Side-chain changes in a nanobody against Paracoccus acylphosphatase

The target is acylphosphatase from Paracoccus: MTASANVAHERFFIQGRVDSDKFPPWIERHARKLGVACHIDRQDRATLEAVLTGPVELLDAMEMACLLGPFQVWVDQIERRPLNSLPEQ

The starting nanobody, numbered sequentially rather than by an antibody scheme, is: QVQLQESGGGLVQAGGSLRLSCAASGSTLSTYRVGWYRQAPGKQRELVAVILGDLTDYADSVKGRFTISRDNAKNTVYLQMDSLRPEDTAVYYCNARPPRSRSPSYWGQGTQVTVSS

In silico complex, binder last:
């Protein structure tokens, strides 16, 4: 059951006060602990965007890790968008 | 509405241990972000430890010495404080808020921790 989890590819749009330089290492550390591939594309005052790849249950766990965040970060919302199998332009 | 009550504070010698409890009524804490904050005289209140689900984080000053945990059956969050130092002397407050909301958070009344050398 859990050993055959489906792999998902999702973009996370993390919105709030998310421009702390401690947030990317936080996300990367949790992704590494879970075995989730993570690439952070951008970070500004209001938004951090990352692409995460792994079993869907572990992406759910990654959402929780982002919601907790380091204490310098305040997350208002996370939007998760599945990436299609087709290449992005 | 959530009501929070802290307990477990007291006077302890440096190097000692205390366990603080934050018991909740009115709603379950299992889906809340729950944090322990402390405030020493003349200082701003600071976050010490936080828990959401099974995830935890700590201020650098307490990492390795303090452990936050949750007992959902008792609707209670704990702060185990080991290797206490005089610098840990403060009123400790429990705070709970929904994780995806700018809604006001809920605070307990606080419990005093005093660490003597």
């Amino acid at each position: 059951m859990t050993a055959s989890a489906n792999v998902a590819h999702e973009r996370f749009f993390i919105q709030g006060r998310v421009d702390s330089d401690k947030f990317p290492p936080w996300i990367e550390r949790h992704a590494r602990k879970l075995g989730v591939a993570c690439h952070i594309d951008r970070q500004d005052r209001a938004t951090l965007e990352a692409v995460l790849t792994g079993p869907v249950e572990l992406l759910d766990a990654m959402e929780m890790a982002c919601l907790l965040g380091p204490f310098q970060v305040w997350v208002d919302q996370i939007e998760r968008r599945p990436l299609n199998s087709l290449p992005e332009q | 509405q959530v009501q929070l009550q802290e307990s477990g504070g007291g006077l302890v010698q440096a190097g000692g241990s205390l366990r603080l409890s934050c018991a909740a009524s009115g709603s379950t804490l299992s889906t809340y972000r729950v944090g322990w904050y402390r405030q020493a005289p003349g200082k701003q209140r600071e976050l010490v430890a936080v828990i959401l689900g099974d995830l935890t984080d700590y201020a650098d000053s307490v990492k390795g010495r303090f452990t936050i945990s949750r007992d959902n059956a008792k609707n209670t969050v704990y702060l185990q404080m080991d290797s206490l130092r005089p610098e840990d002397t403060a009123v400790y407050y429990c705070n709970a808020r929904p994780p995806r909301s700018r809604s006001p958070s809920y605070w307990g009344q606080g419990t005093q921790v005093t660490v003597s050398s």

Nothing here is measured, as all structures and outcomes are computed predictions.

Where the binder's Arg33 is changed to Val and Arg100 to Asn, its predicted affinity slips below that of the starting design. Arg33, in the CDR1 loop, only grazes target Leu68, but Arg100, in CDR3, forms a salt bridge with target Glu63 and lies against Leu67. Asparagine is neutral and much shorter, so losing that bridge is a plausible cost. The variant has no reliable modelled position on the target, however, so its new contacts are unknown.

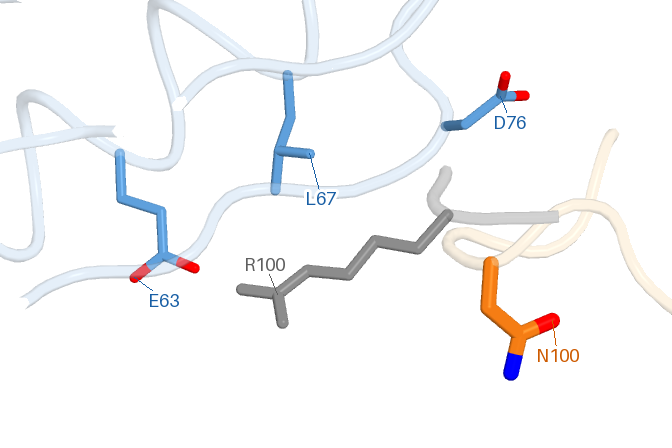
Arg100 to Asn is overlaid on the earlier pose, with the old side chain gray, the new one orange, and target Glu63, Leu67 and Asp76 blue. The close-ups each come from a single predicted structure, whose polar contacts are dashed; the text goes by what most predictions agree on, which may be fewer bonds.

If Leu55 to Phe and Arg100 to Gln are engineered into the starting binder, the target is expected to find it a looser partner. Leu55, in CDR2, rests on Met64 and Ala65 of a target helix. The new complex is too uncertain to show what phenylalanine does there, but glutamine cannot supply the positive charge that paired with target Glu63.

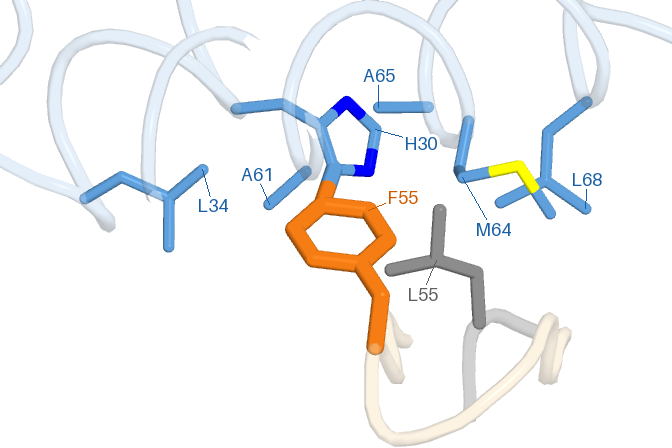
Leu55 to Phe is shown near target His30, Ala61, Met64 and Ala65.

Bearing Leu52 to Tyr and Thr56 to Ile, both in CDR2, the nanobody is predicted to bind less strongly. Leu52 sits against a hydrophobic patch of target Met64, Leu67 and Leu68, while Thr56 merely brushes Leu68. A larger ring with a polar hydroxyl may fit this patch poorly, though no dependable structure is available to check.

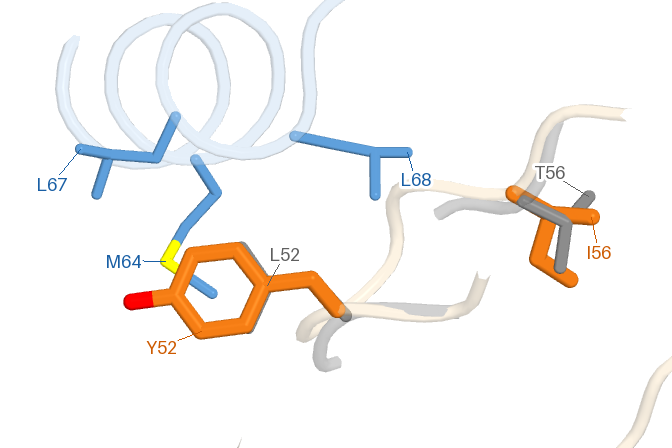
Leu52 to Tyr and Thr56 to Ile are overlaid on the earlier pose beside target Met64, Leu67 and Leu68.

For the variant with Ile51 to Ser and Leu55 to Tyr, computed binding is worse, and the new contacts are unresolved. Ile51 hardly reaches target Leu68, so a small polar serine might act by loosening CDR2 itself. Alternatively, tyrosine's hydroxyl may be unwelcome beside target Met64 and Ala65.

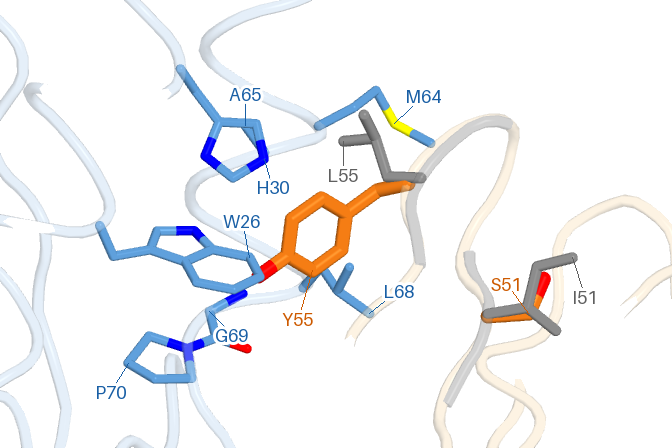
Ile51 to Ser and Leu55 to Tyr are superimposed on the earlier pose near target Met64, Ala65 and Leu68.

Against the target, the variant with Arg97 to Leu and Arg102 to Phe is predicted to perform worse than the starting design, which is still the current lead. Both CDR3 arginines lie against target Trp74, and Arg102 also makes a salt bridge with Asp76 on the same strand. No clear binding mode emerges, but two nonpolar replacements would probably leave that acidic side chain without a partner.

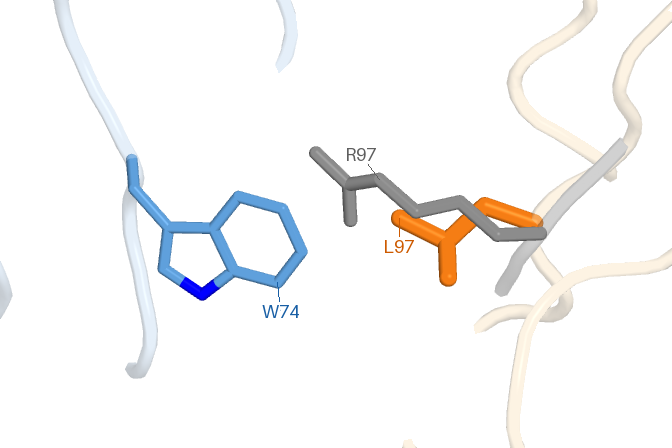
Arg97 to Leu is overlaid on the earlier pose beside target Trp74.

Where Leu55 to Phe and Arg102 to Lys are made together, predicted affinity climbs, and this variant becomes the current lead. Phe55 keeps the contacts with target Met64 and Ala65 and reaches His30 and Ala61 as well, so its broad ring spans two helices. Lys102 still touches target Asp76 but gives up the salt bridge and Trp74. Elsewhere, binder Val50 and Asp57 now pack against target Phe71.

The wider packing is an attractive explanation, although neither mutation is tested alone. Notice that Phe55 also appeared in a losing variant with Gln100, which shows how a pair can obscure the effect of either member.

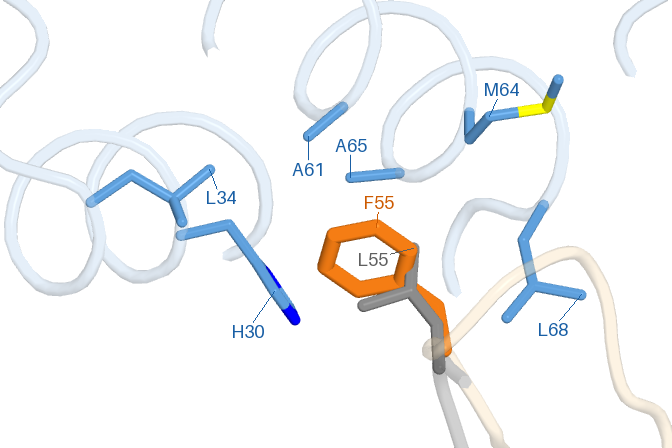
Leu55 to Phe is shown among target His30, Leu34, Ala61, Met64, Ala65 and Leu68.

If Leu52 to Val and Arg97 to Val are built into this lead, the prediction is a far looser partner with no settled position. In the lead, Arg97 lies on target Trp74, hydrogen bonds to the Val75 backbone and forms a salt bridge with Asp76. Valine's side chain can make neither polar interaction, and at position 52 it may be too short to cover the hydrophobic patch.

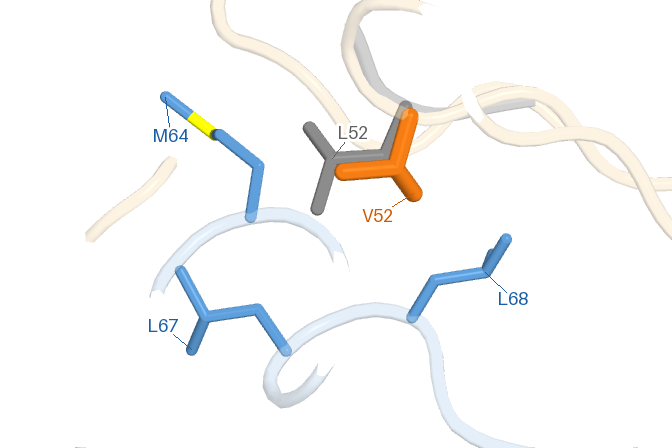
Leu52 to Val is superimposed on the earlier pose near target Met64, Leu67 and Leu68.

Bearing Asp57 to Asn and Arg97 to His, the binder is modelled to bind far more strongly, and both mutations join Phe55 and Lys102 in the current lead. In CDR2, Asp57 touched target Phe71 and hydrogen bonded to its backbone; Asn57 loses that bond but packs against both Trp26 and Phe71. His97 keeps only the contact with target Trp74, which binder Arg33 now also meets.

Polar bonds are thus lost while the prediction improves. Perhaps a neutral amide and a compact ring are cheaper to bury against aromatic residues than charged groups are, but their contributions cannot be separated.

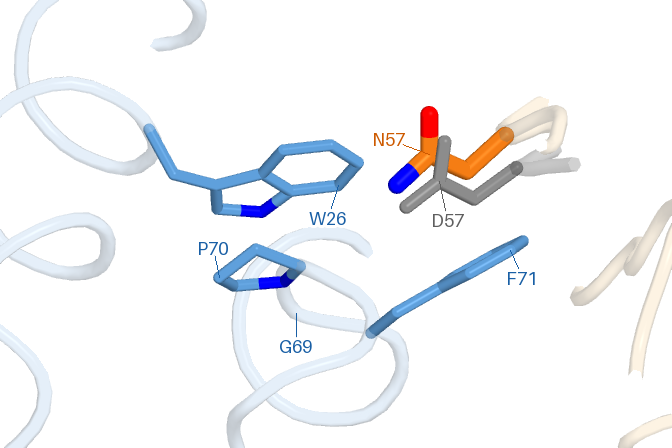
Asp57 to Asn is shown with target Trp26, Gly69, Pro70 and Phe71.

For the variant with Tyr32 to Ala and Phe55 to Leu, predicted binding is far worse, and the nanobody shifts on the target. Leu55 retains target Met64 and Ala65 but misses His30 and Ala61, which fits the idea that the ring's reach matters. Position 32, in CDR1, has no consistent target contact before or after, though removing its ring could affect the loop's shape.

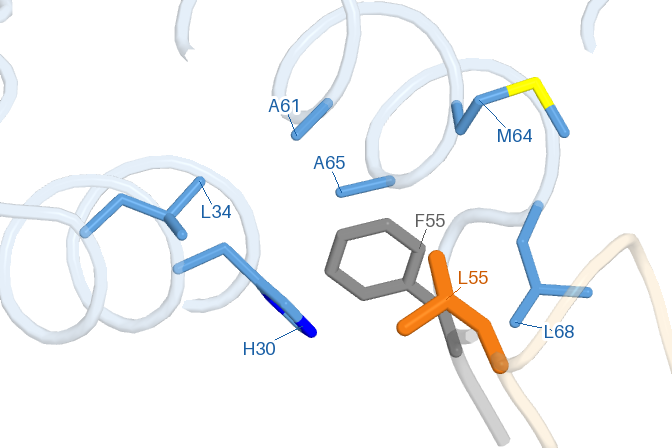
Phe55 to Leu is shown beside target His30, Ala61, Met64 and Ala65.

Against the target, the variant with Thr28 to Ser and Ser103 to Glu is computed to perform about on par with the current lead, which is kept. These positions, in CDR1 and CDR3 respectively, make no lasting target contact in either form. That may be why even an added negative charge is tolerated.

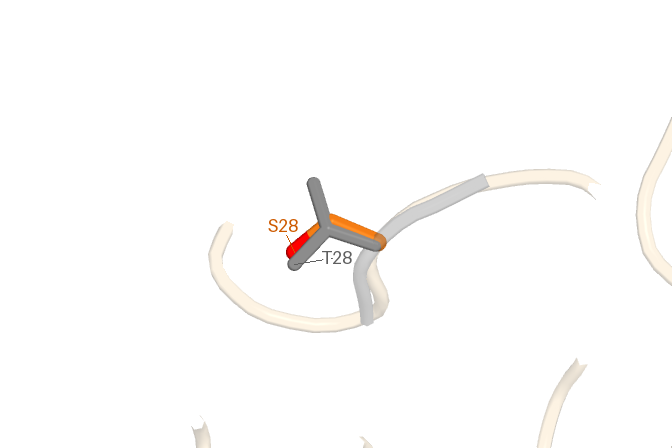
Thr28 to Ser is shown with no target residue close enough to draw.

Where Asn57 to Asp and Arg100 to Tyr are introduced, expected affinity falls steeply, and the binder cannot be placed with confidence. The first mutation returns a charge to the position facing target Trp26 and Phe71, and the second removes the partner of target Glu63. Either could contribute.

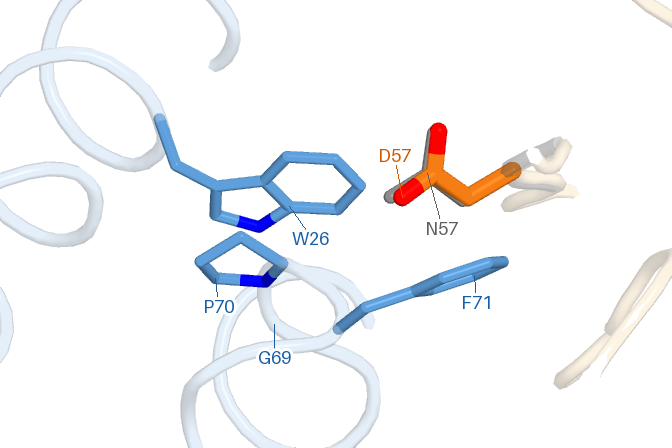
Asn57 to Asp is overlaid on the earlier pose near target Trp26 and Phe71.

If Phe55 to Leu and Asn57 to Asp are put into the lead, the target is predicted to find it a much looser partner. Both restore starting residues, and the resulting geometry is uncertain. His97 and Lys102 apparently cannot sustain the gain without the lead's CDR2 contacts around target Trp26, His30 and Ala61.

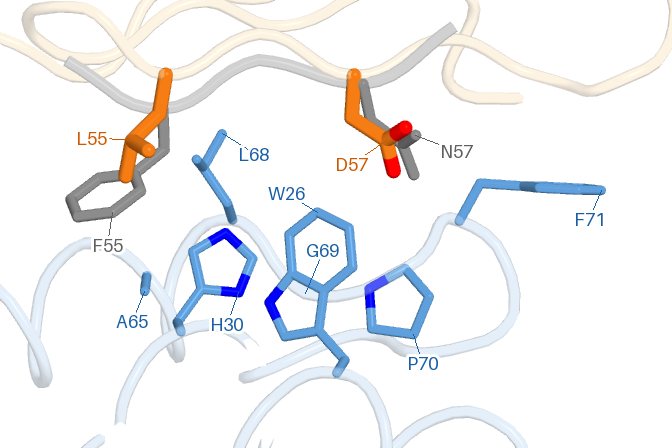
Phe55 to Leu and Asn57 to Asp are shown with target Trp26, His30, Ala65 and Phe71.

Bearing Ile51 to Val and Phe55 to Met, the nanobody is computed to bind far less strongly. Met55 only skims target Ala61, Met64 and Leu68, and Val51 loses isoleucine's faint touch on Leu68. The binder moves, and its Arg33 leaves target Trp74. This suggests that a flexible hydrophobic chain is a poor substitute for a flat ring, although Val51 may share the blame.

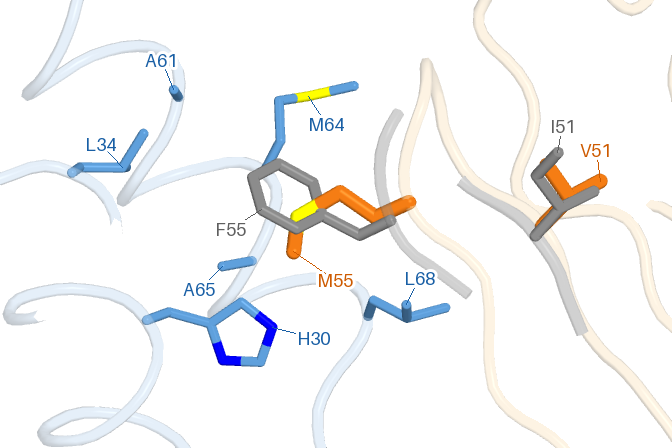
Phe55 to Met and Ile51 to Val are shown near target His30, Ala61, Met64 and Leu68.

For the variant with Arg33 to Phe and Val50 to Leu, modelled binding is much worse, with no trustworthy arrangement to inspect. In the lead, Arg33 lies on target Trp74, and Val50, in CDR2, fits against target Leu68 and Phe71. Phenylalanine would forfeit any attraction between a positive charge and the tryptophan ring, while leucine may crowd a space suited to valine.

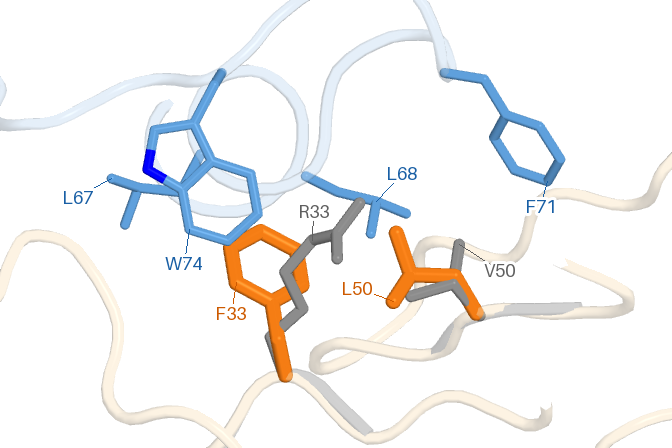
Arg33 to Phe and Val50 to Leu are overlaid on the earlier pose beside target Leu68, Phe71 and Trp74.

Against the target, the variant with Leu52 to Phe and Phe55 to Ile is predicted to fare far worse than the lead. Its contacts cannot be assigned, but both positions remain hydrophobic, so shape is the likely issue. A ring may be too bulky against target Leu67 and Leu68, and isoleucine too short to reach His30.

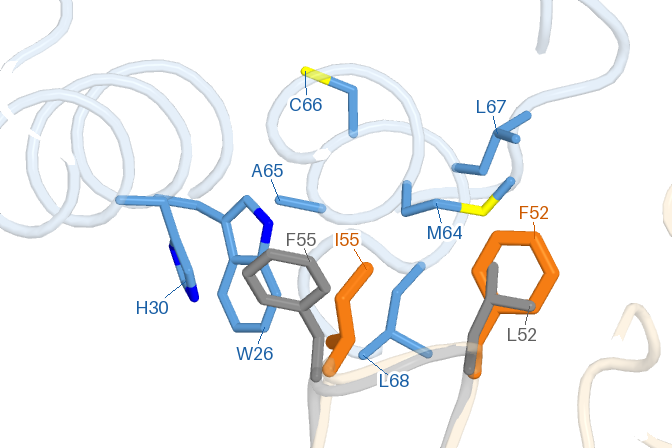
Leu52 to Phe and Phe55 to Ile are superimposed on the earlier pose near target His30, Met64, Leu67 and Leu68.

Where Asn57 to Arg and Tyr58 to Met are made, predicted affinity drops sharply, and the complex is poorly defined. A long, charged arginine may not fit where asparagine meets target Trp26 and Phe71. Binder Tyr58 only brushes Phe71, but could help to support CDR2.

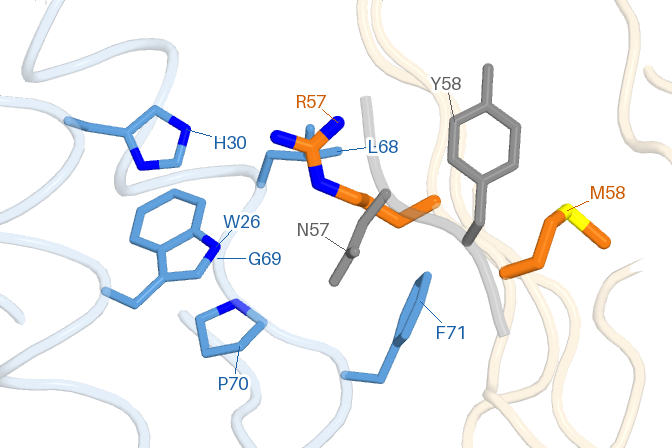
Asn57 to Arg and Tyr58 to Met are shown with target Trp26, Pro70 and Phe71.

The best design overall carries Leu55 to Phe, Asp57 to Asn, Arg97 to His and Arg102 to Lys. It is predicted to bind far better than the start, with moderate confidence in the modelled interface.

Its sequence is: QVQLQESGGGLVQAGGSLRLSCAASGSTLSTYRVGWYRQAPGKQRELVAVILGDFTNYADSVKGRFTISRDNAKNTVYLQMDSLRPEDTAVYYCNAHPPRSKSPSYWGQGTQVTVSS

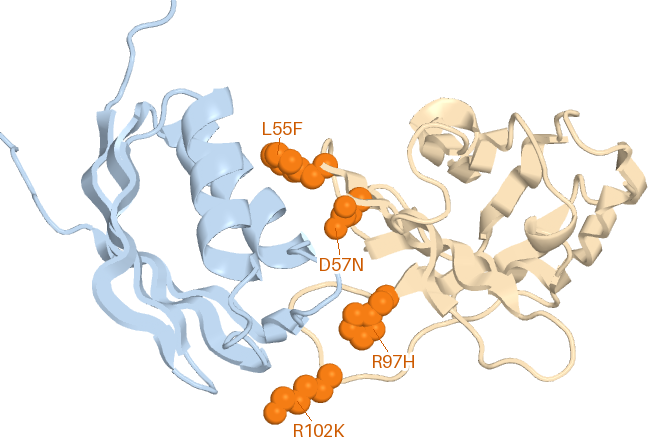
The final complex is shown with the target pale blue, the binder pale orange and the side chains that differ from the start as orange spheres.

Against this target, the predictions favor a closely fitted hydrophobic CDR2: Val50 on target Leu68 and Phe71, Leu52 on target Met64, Leu67 and Leu68, and the Phe55 ring reaching from target His30 to Ala61, Met64 and Ala65. Beside these, they favor neutral Asn57 against target Trp26 and Phe71, with framework Leu47 also covering Phe71. Binder Arg33 and His97 meet target Trp74, binder Lys102 touches target Asp76, and binder Arg100 provides a long, positive side chain for target Glu63.

The predictions argue against resizing binder positions 50 and 52, replacing Phe55 with an aliphatic side chain, placing a charge at 57, making 33 or 97 purely hydrophobic, or removing the charge at 100. Since every variant changes two residues, each of these preferences remains an inference from pairs.